# Side-chain replacements in a minibinder against dephospho-CoA kinase

The starting design is a 66-residue minibinder with four helices. Its target is dephospho-CoA kinase from Bacteria candidate phyla, possibly a single domain of that protein.

Target sequence: MKISVTGKFASGKSSFSKFLSHGKITVLSGDDIGKEVLEENKNEILSLLKIKADDDYLTVMRKTFIEDEAKFIKYNNWMYMHLPEEIINRCSKYDDVIMDAALVFEWQIDEYFDLNILVTDGDFEKRFLRASKSRKNAEKNLYRMLDKYQWSDAKKKIYADVCIENDDTLEELKVKSDVIFKKIFNTD

Starting design: RRRRRRRRSRRILRALREINDLFGVNPERFLARARRGRPTPEEQAEAIRRRYLSGDGRRDRIYIVL

Backbone model:
């Protein structure tokens, strides 16, 4: 069983993925895999972007992207040629896996998964506030750029098999995950 | 393999119909995708490369920032 859990940044997709796993199903993070791909290809990527940096290269890259949208686009075009393939390869190593990734529909890798779950929270300001509480140096302009280039919830809903609204408490989100886990994995 | 995939697809389709009153579900979208079958990792990689080179399909090239 290959399951994707997708949604905009800070929509609750990571929490939903952890709850859905019931501590029994492998959860892979698209953000973690993306970081690994970047680290493994750091010199090539920094050269492509004409960025001089050392151990602080992520901070330098974020600042660069805010100031130069063309470099943001160039970076993401490179990632499009590498990251979706690596994600699928990682998923292929497991019989049962949950892939927590923001861009499942944008990359058109939804075809790989048996079930595609969308977690929605439609308010950018609410999502940014949530993200800023979990990250000490969250940059609002960078999150605006992400939101600009990610599909809307309405567009994603066209492709999702299940849509989960994260419009209440974390406990309510967990209850929703329990219902889906029971129907998909439980034979009772 | 083909039999196991069909059983899985039928189980998922039943589950989607049973939760329709609780969540937004799209059984017809699921069924259309299930009929095409899961691409291999190699087929998916080739499809990604072909779409990138042609600019075809879902042309919004959306980004990960780490």
């Amino acid at each position: 069983m290959k399951i994707s859990v997708t949604g905009k940044f800070a929509s609750g997709k990571s929490s939903f993925s952890k709850f859905l796993s019931h501590g029994k199903i492998t959860v892979l993070s698209g953000d973690d895999i993306g970081k690994e791909v970047l680290e493994e290809n750091k010199n090539e990527i920094l050269s492509l972007l004409k960025i001089k940096a050392d151990d602080d290269y992520l901070t330098v890259m974020r600042k660069t992207f805010i100031e130069d949208e063309a470099k943001f686009i160039k970076y993401n075009n490179w990632m499009y040629m590498h990251l979706p393939e690596e994600i699928i390869n990682r998923c292929s190593k497991y019989d049962d896996v949950i892939m927590d990734a923001a861009l499942v529909f944008e990359w058109q890798i939804d075809e790989y998964f048996d079930l595609n779950i969308l977690v929605t929270d439609g308010d950018f300001e609410k999502r940014f506030l949530r993200a800023s509480k979990s990250r000490k140096n969250a940059e609002k302009n960078l999150y605006r750029m992400l939101d600009k280039y990610q599909w809307s919830d309405a567009k994603k809903k066209i492709y999702a098999d299940v849509c989960i609204e994260n419009d209440d408490t974390l406990e309510e989100l967990k209850v929703k995950s329990d219902v889906i886990f029971k129907k998909i994995f439980n034979t009772d | 393999r083909r039999r196991r995939r069909r059983r899985r697809s039928r189980r998922i389709l039943r589950a989607l119909r049973e939760i329709n009153d609780l969540f937004g579900v799209n059984p017809e979208r699921f069924l259309a995708r299930a009929r095409r079958g899961r691409p291999t990792p190699e087929e998916q990689a080739e499809a990604i490369r072909r779409r990138y080179l042609s600019g075809d399909g879902r042309r919004d090239r959306i980004y990960i920032v780490l």

The binder's first two helices and their connecting loop lie along the target strand around Asp161 and Val162. Its third helix crosses target Tyr80 to Ile88, and its tail reaches toward target Tyr149. All structures and outcomes here are computed predictions, judged at the interface rather than measured. Each candidate makes replacements in the baseline, the best binder so far.

## 1. R8A and A45L

With R8A and A45L, the model finds binding less likely. Binder Arg8 packs against target Met1 and forms a salt bridge with Asp114, whereas alanine makes no lasting contact. Leu45 keeps target Glu85 and adds Ile88. The lost arginine contacts may outweigh this gain, but neither replacement is tested alone.

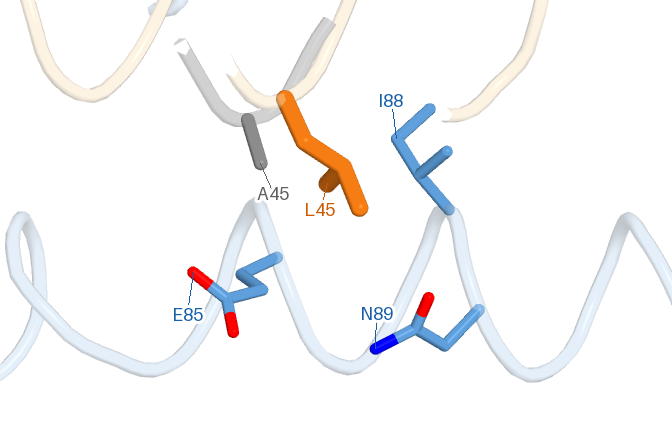
A45L beside target Glu85, Ile88 and Asn89, with the old side chain gray, the new one orange and target residues blue. Dashes in these pictures mark polar contacts in a single prediction; the discussion ignores those that don't recur across predictions.

## 2. R29Q and F30I

R29Q and F30I make the binder much less likely to bind, by the model. Gln29 retains the packing on target Tyr159 and adds hydrogen bonds along Tyr159 to Asp161. Ile30, like the phenylalanine, rests on target Asp161. Although binder Ile19 loses target Val162, the contacts do not explain so large a decline.

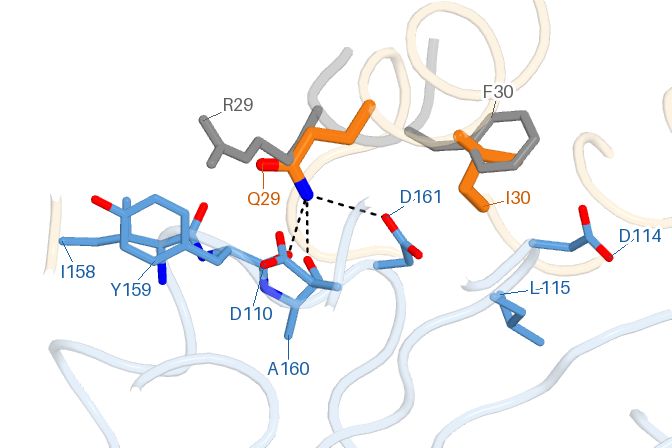
R29Q and F30I near target Tyr159, Ala160 and Asp161.

## 3. R51K and R58K

R51K and R58K leave the predicted chance of binding about the same. Lys51 still packs on target Gln108 but lacks arginine's hydrogen bond to the Trp107 backbone, which therefore seems dispensable. Binder position 58 has no steady contact before or after. The starting design remains the baseline.

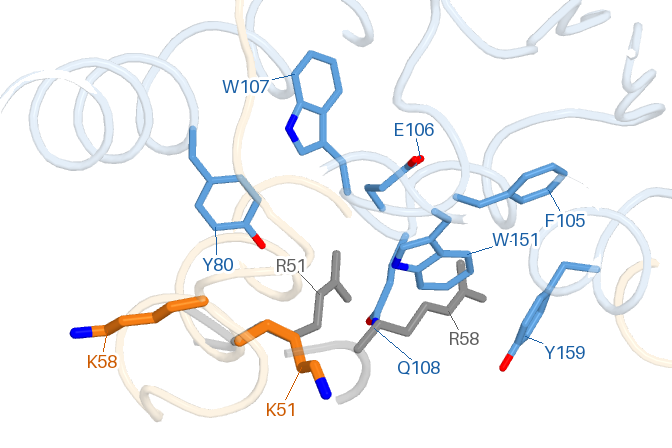
R51K and R58K with target Trp107, Gln108 and Trp151.

## 4. E18G, L22D and G24Q

After E18G, L22D and G24Q, modelled binding is far less likely. Gly18 gives up a salt bridge to target Lys183, and Asp22 loses leucine's marginal contact with target Val179. Gln24 preserves the backbone hydrogen bond to target Cys163. The missing charge pair may contribute, as may glycine's tendency to loosen a helix.

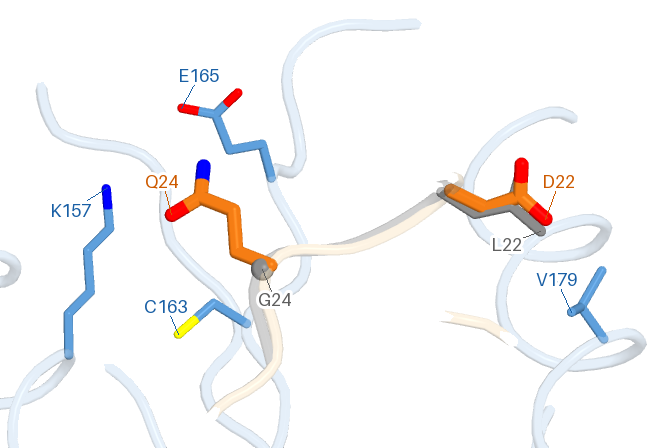
G24Q and L22D near target Cys163 and Val179.

## 5. R51Y, Y52Q and Y63L

The candidate with R51Y, Y52Q and Y63L is less likely to bind, by the model. Tyr51 trades the hydrogen bond to target Trp107 for packing on Tyr80. Binder Tyr52 spans target Asn77, Tyr80 and Met81, but glutamine keeps only Met81, while Leu63 loses target Ile73. The original rings may cover this helical surface better than their smaller substitutes.

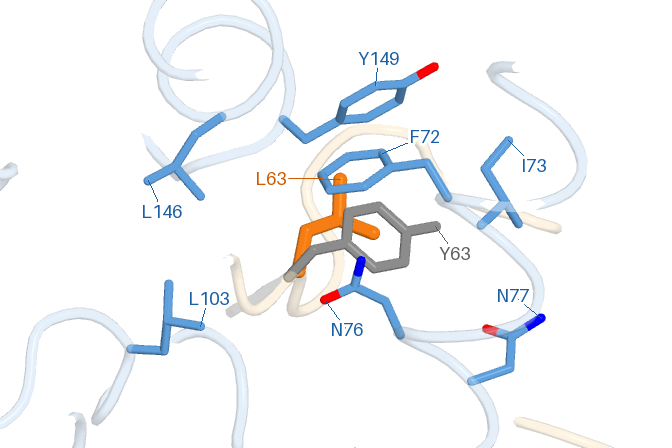
Y63L among target Phe72, Ile73, Asn76 and Tyr149.

## 6. A45I and V65R

A45I and V65R make binding more likely in the model, and both carry into the new baseline. Ile45 extends alanine's contact with target Glu85 to the nonpolar Ile88. Arg65 exchanges valine's packing on target Leu146 for a salt bridge with Asp31. Either could help, although leucine at 45 reaches the same residues in the unsuccessful candidate 1, so that packing is no guarantee.

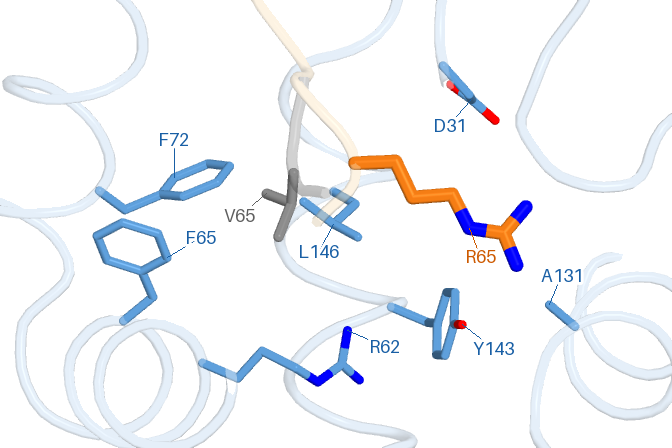
V65R with target Asp31 and Leu146.

## 7. I62L and L66A

Predicted binding is about as likely with I62L and L66A as without them. Binder position 62, on target Tyr80 in this baseline, moves to Asn76 and Tyr149. Ala66 sheds leucine's packing on target Met61, Arg62, Phe65 and Tyr75. Those terminal contacts may matter little, or the changes may offset each other. Neither is kept.

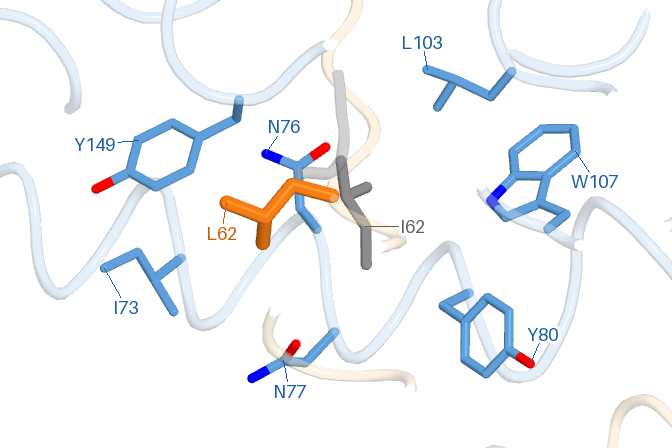
I62L near target Asn76, Tyr80 and Tyr149.

## 8. R29V, I62L and I64L

Combining R29V, I62L and I64L gives a design more likely to bind, by the model, and it becomes the baseline. Val29 still packs on target Tyr159. Leu62 leaves target Tyr80 for Glu106, Tyr149 and Trp151, whose rings suit a nonpolar side chain. Leu64 loses isoleucine's contacts, including target Met79 and Trp107, while binder Arg51 gains a salt bridge to target Glu111. A resettled tail may explain the gain, but I62L brings none in candidate 7 and cannot take sole credit.

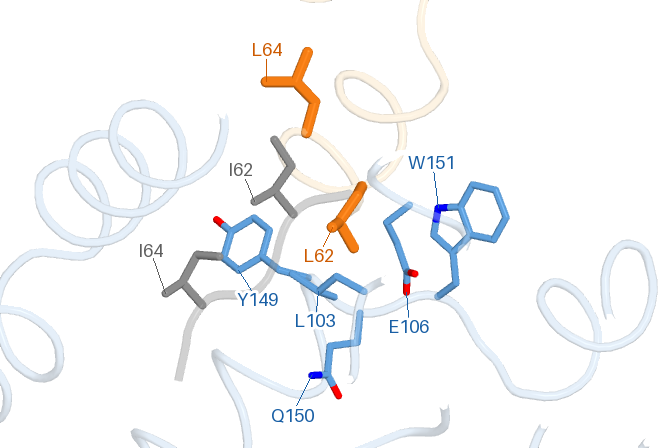
I62L and I64L near target Glu106, Tyr149 and Trp151, with the old binder laid onto the new pose.

## 9. V25T, R49W and Y52H

The model rates V25T, R49W and Y52H as much less likely to bind. Thr25, like valine, only grazes the target strand. Trp49 reaches target Met81 but turns the salt bridge with Glu85 into a hydrogen bond. His52 retains target Tyr80 and Met81 and adds a hydrogen bond to the Tyr80 backbone. Lost charge pairing, including that between binder Arg51 and target Glu111, is a plausible contributor.

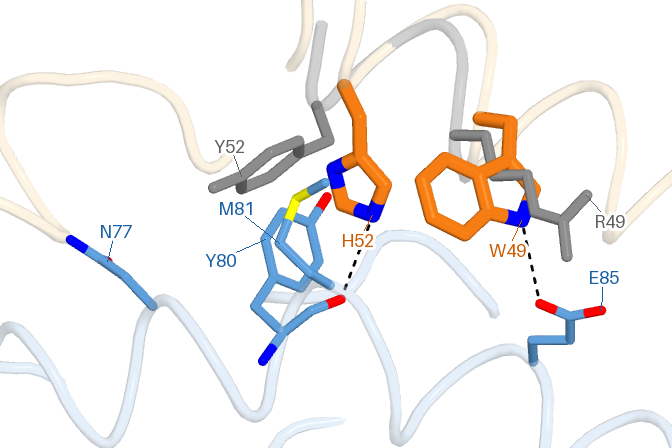
Y52H and R49W against target Tyr80, Met81 and Glu85.

## 10. R11G, A15L and R51E

R11G, A15L and R51E lower the predicted likelihood of binding. Gly11 forfeits a salt bridge to target Asp188, while Leu15 extends alanine's packing from target Lys183 to Ile184. Glu51 hydrogen-bonds to target Gln108 but cannot pair with Glu111 as arginine does. Removing positive charges beside acidic partners may cost more than these additions return.

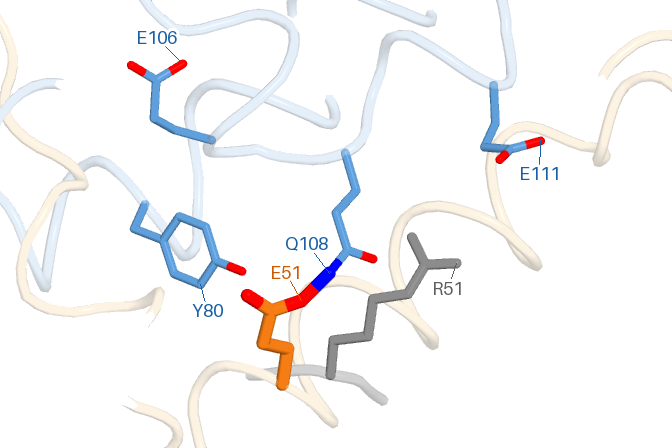
R51E near target Gln108 and Glu111.

## 11. I19L and L53E

With I19L and L53E, the modelled prospect of binding is essentially unchanged, and the baseline stands. Leu19 packs on target Lys183 instead of Val162, which suggests some latitude in this nonpolar contact. Binder position 53 has no lasting target partner as either leucine or glutamate.

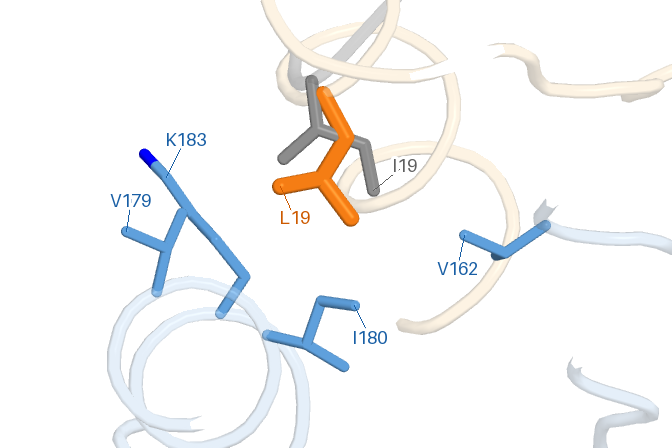
I19L with target Val162 and Lys183.

## 12. V25R and R38D

V25R and R38D leave the design far less likely to bind, and the model cannot place it reliably. In the baseline, binder Val25 brushes target Asp161 and Val162, while Arg38 packs on target Lys2 and Tyr112 and pairs with Asp114. Aspartate could repel that partner, and arginine at 25 could crowd the loop, but no dependable structure shows which happens.

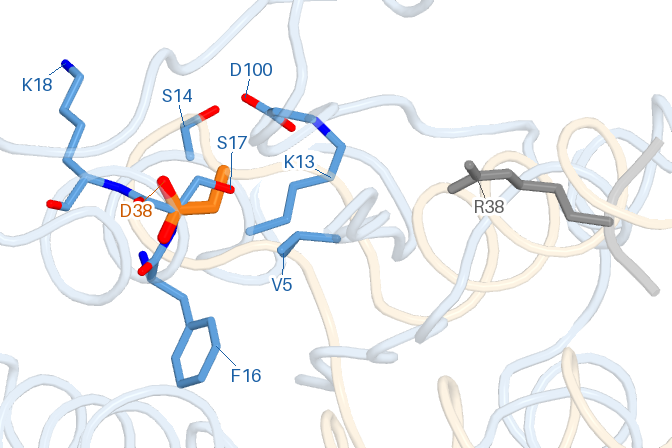
R38D with target Lys13, Ser17 and Lys18, the variant laid onto the earlier design's pose.

## 13. Q44N, Y52L and L62E

By the model, Q44N, Y52L and L62E make binding much less likely, with the binder's position left uncertain. In the baseline, Gln44 packs on target Ile88 and Tyr112 and hydrogen-bonds to the Gln108 backbone, which the shorter asparagine may not reach. Leu52 removes the ring lying on target Tyr80 and Met81. Glu62 puts a charge where leucine meets target Tyr149, Trp151 and the acidic Glu106. Any of these could contribute.

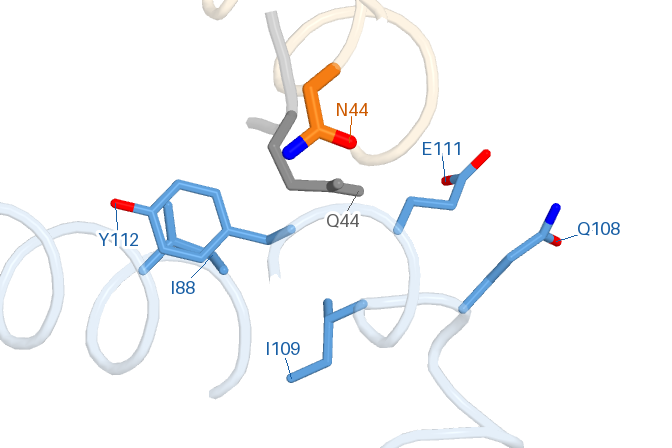
Q44N near target Ile88, Gln108 and Tyr112, with the variant laid onto the earlier design's pose.

## 14. I19L and P41A

The pair I19L and P41A is about as likely to bind as the baseline, by the model, and is not retained. Leu19 again moves from target Val162 to Lys183. Ala41 only skims target Ser92 and Tyr112, where proline packs, suggesting that close contact here is optional.

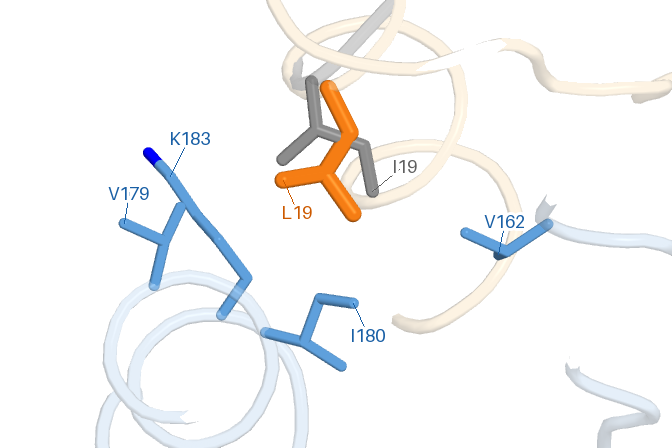
I19L beside target Val162, Val179 and Lys183.

## 15. I12Y, E18L and F23Q

I12Y, E18L and F23Q sharply reduce the computed chance of binding. Tyr12 loses target Met1, and Leu18 touches target Lys183 without glutamate's salt bridge. Binder Phe23 nestles among target Ile164, Lys176, Val179 and Ile180, whereas glutamine merely brushes Cys163. Vacating this largely nonpolar patch is a plausible cause, though the replacements are not separated.

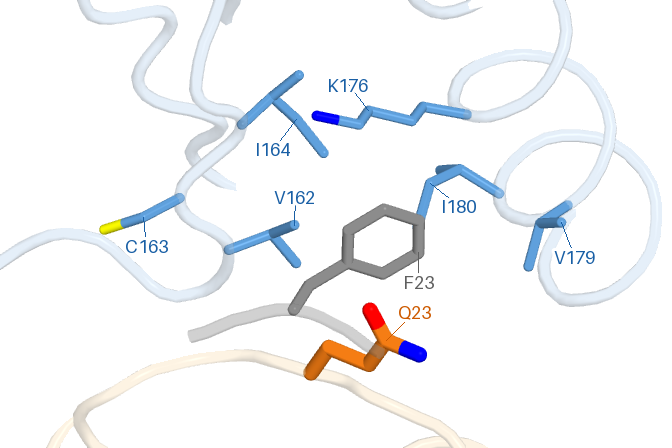
F23Q with target Cys163, Ile164, Val179 and Ile180.

## 16. I19L and N20P

I19L and N20P make no appreciable difference to how likely the model finds binding, so neither is kept. This time Leu19 stays on target Val162. Pro20 packs on target Val179, where asparagine has no steady contact. Proline may be tolerated because the helix ends nearby.

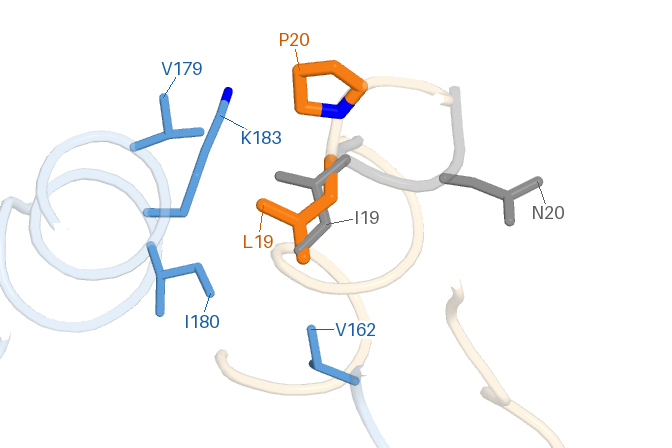
I19L and N20P near target Val162 and Val179.

## The final design and what the target favors

Candidate 8 is the best overall. It carries R29V, A45I, I62L, I64L and V65R, has a confidently predicted interface, and is more likely to bind than the start, by the model.

Final design: RRRRRRRRSRRILRALREINDLFGVNPEVFLARARRGRPTPEEQIEAIRRRYLSGDGRRDRLYLRL

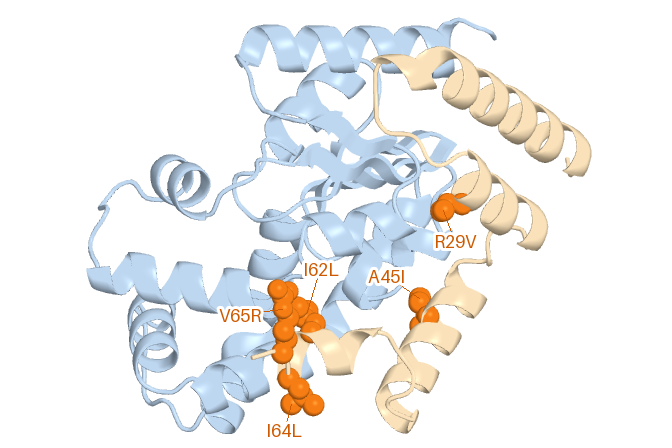
The final complex, with the target pale blue, the binder pale orange and side chains differing from the start as orange spheres.

Because replacements come in groups, preferences at single positions are inferences. The predictions favor a large nonpolar residue at binder position 23, against target Ile164, Val179 and Ile180, and tyrosine at 52, over target Tyr80 and Met81. The best design also sets Ile45 on target Ile88, Leu62 against target Tyr149 and Trp151, and Gln44 within reach of the target Gln108 backbone.

Around this packing, the model favors complementary charges: binder arginines 8 and 38 for target Asp114, 11 for Asp188, 49 for Glu85 and 51 for Glu111, with binder Glu18 for target Lys183. Binder Arg33 and the backbone of Gly24 and Asn26 hold the target strand around Asp161 to Cys163, while binder positions 19, 20, 41 and 53 appear more tolerant. The predictions argue against acidic residues facing the target's carboxylates, glycines in place of helical salt-bridge partners, and smaller or polar substitutes for Phe23 and Tyr52.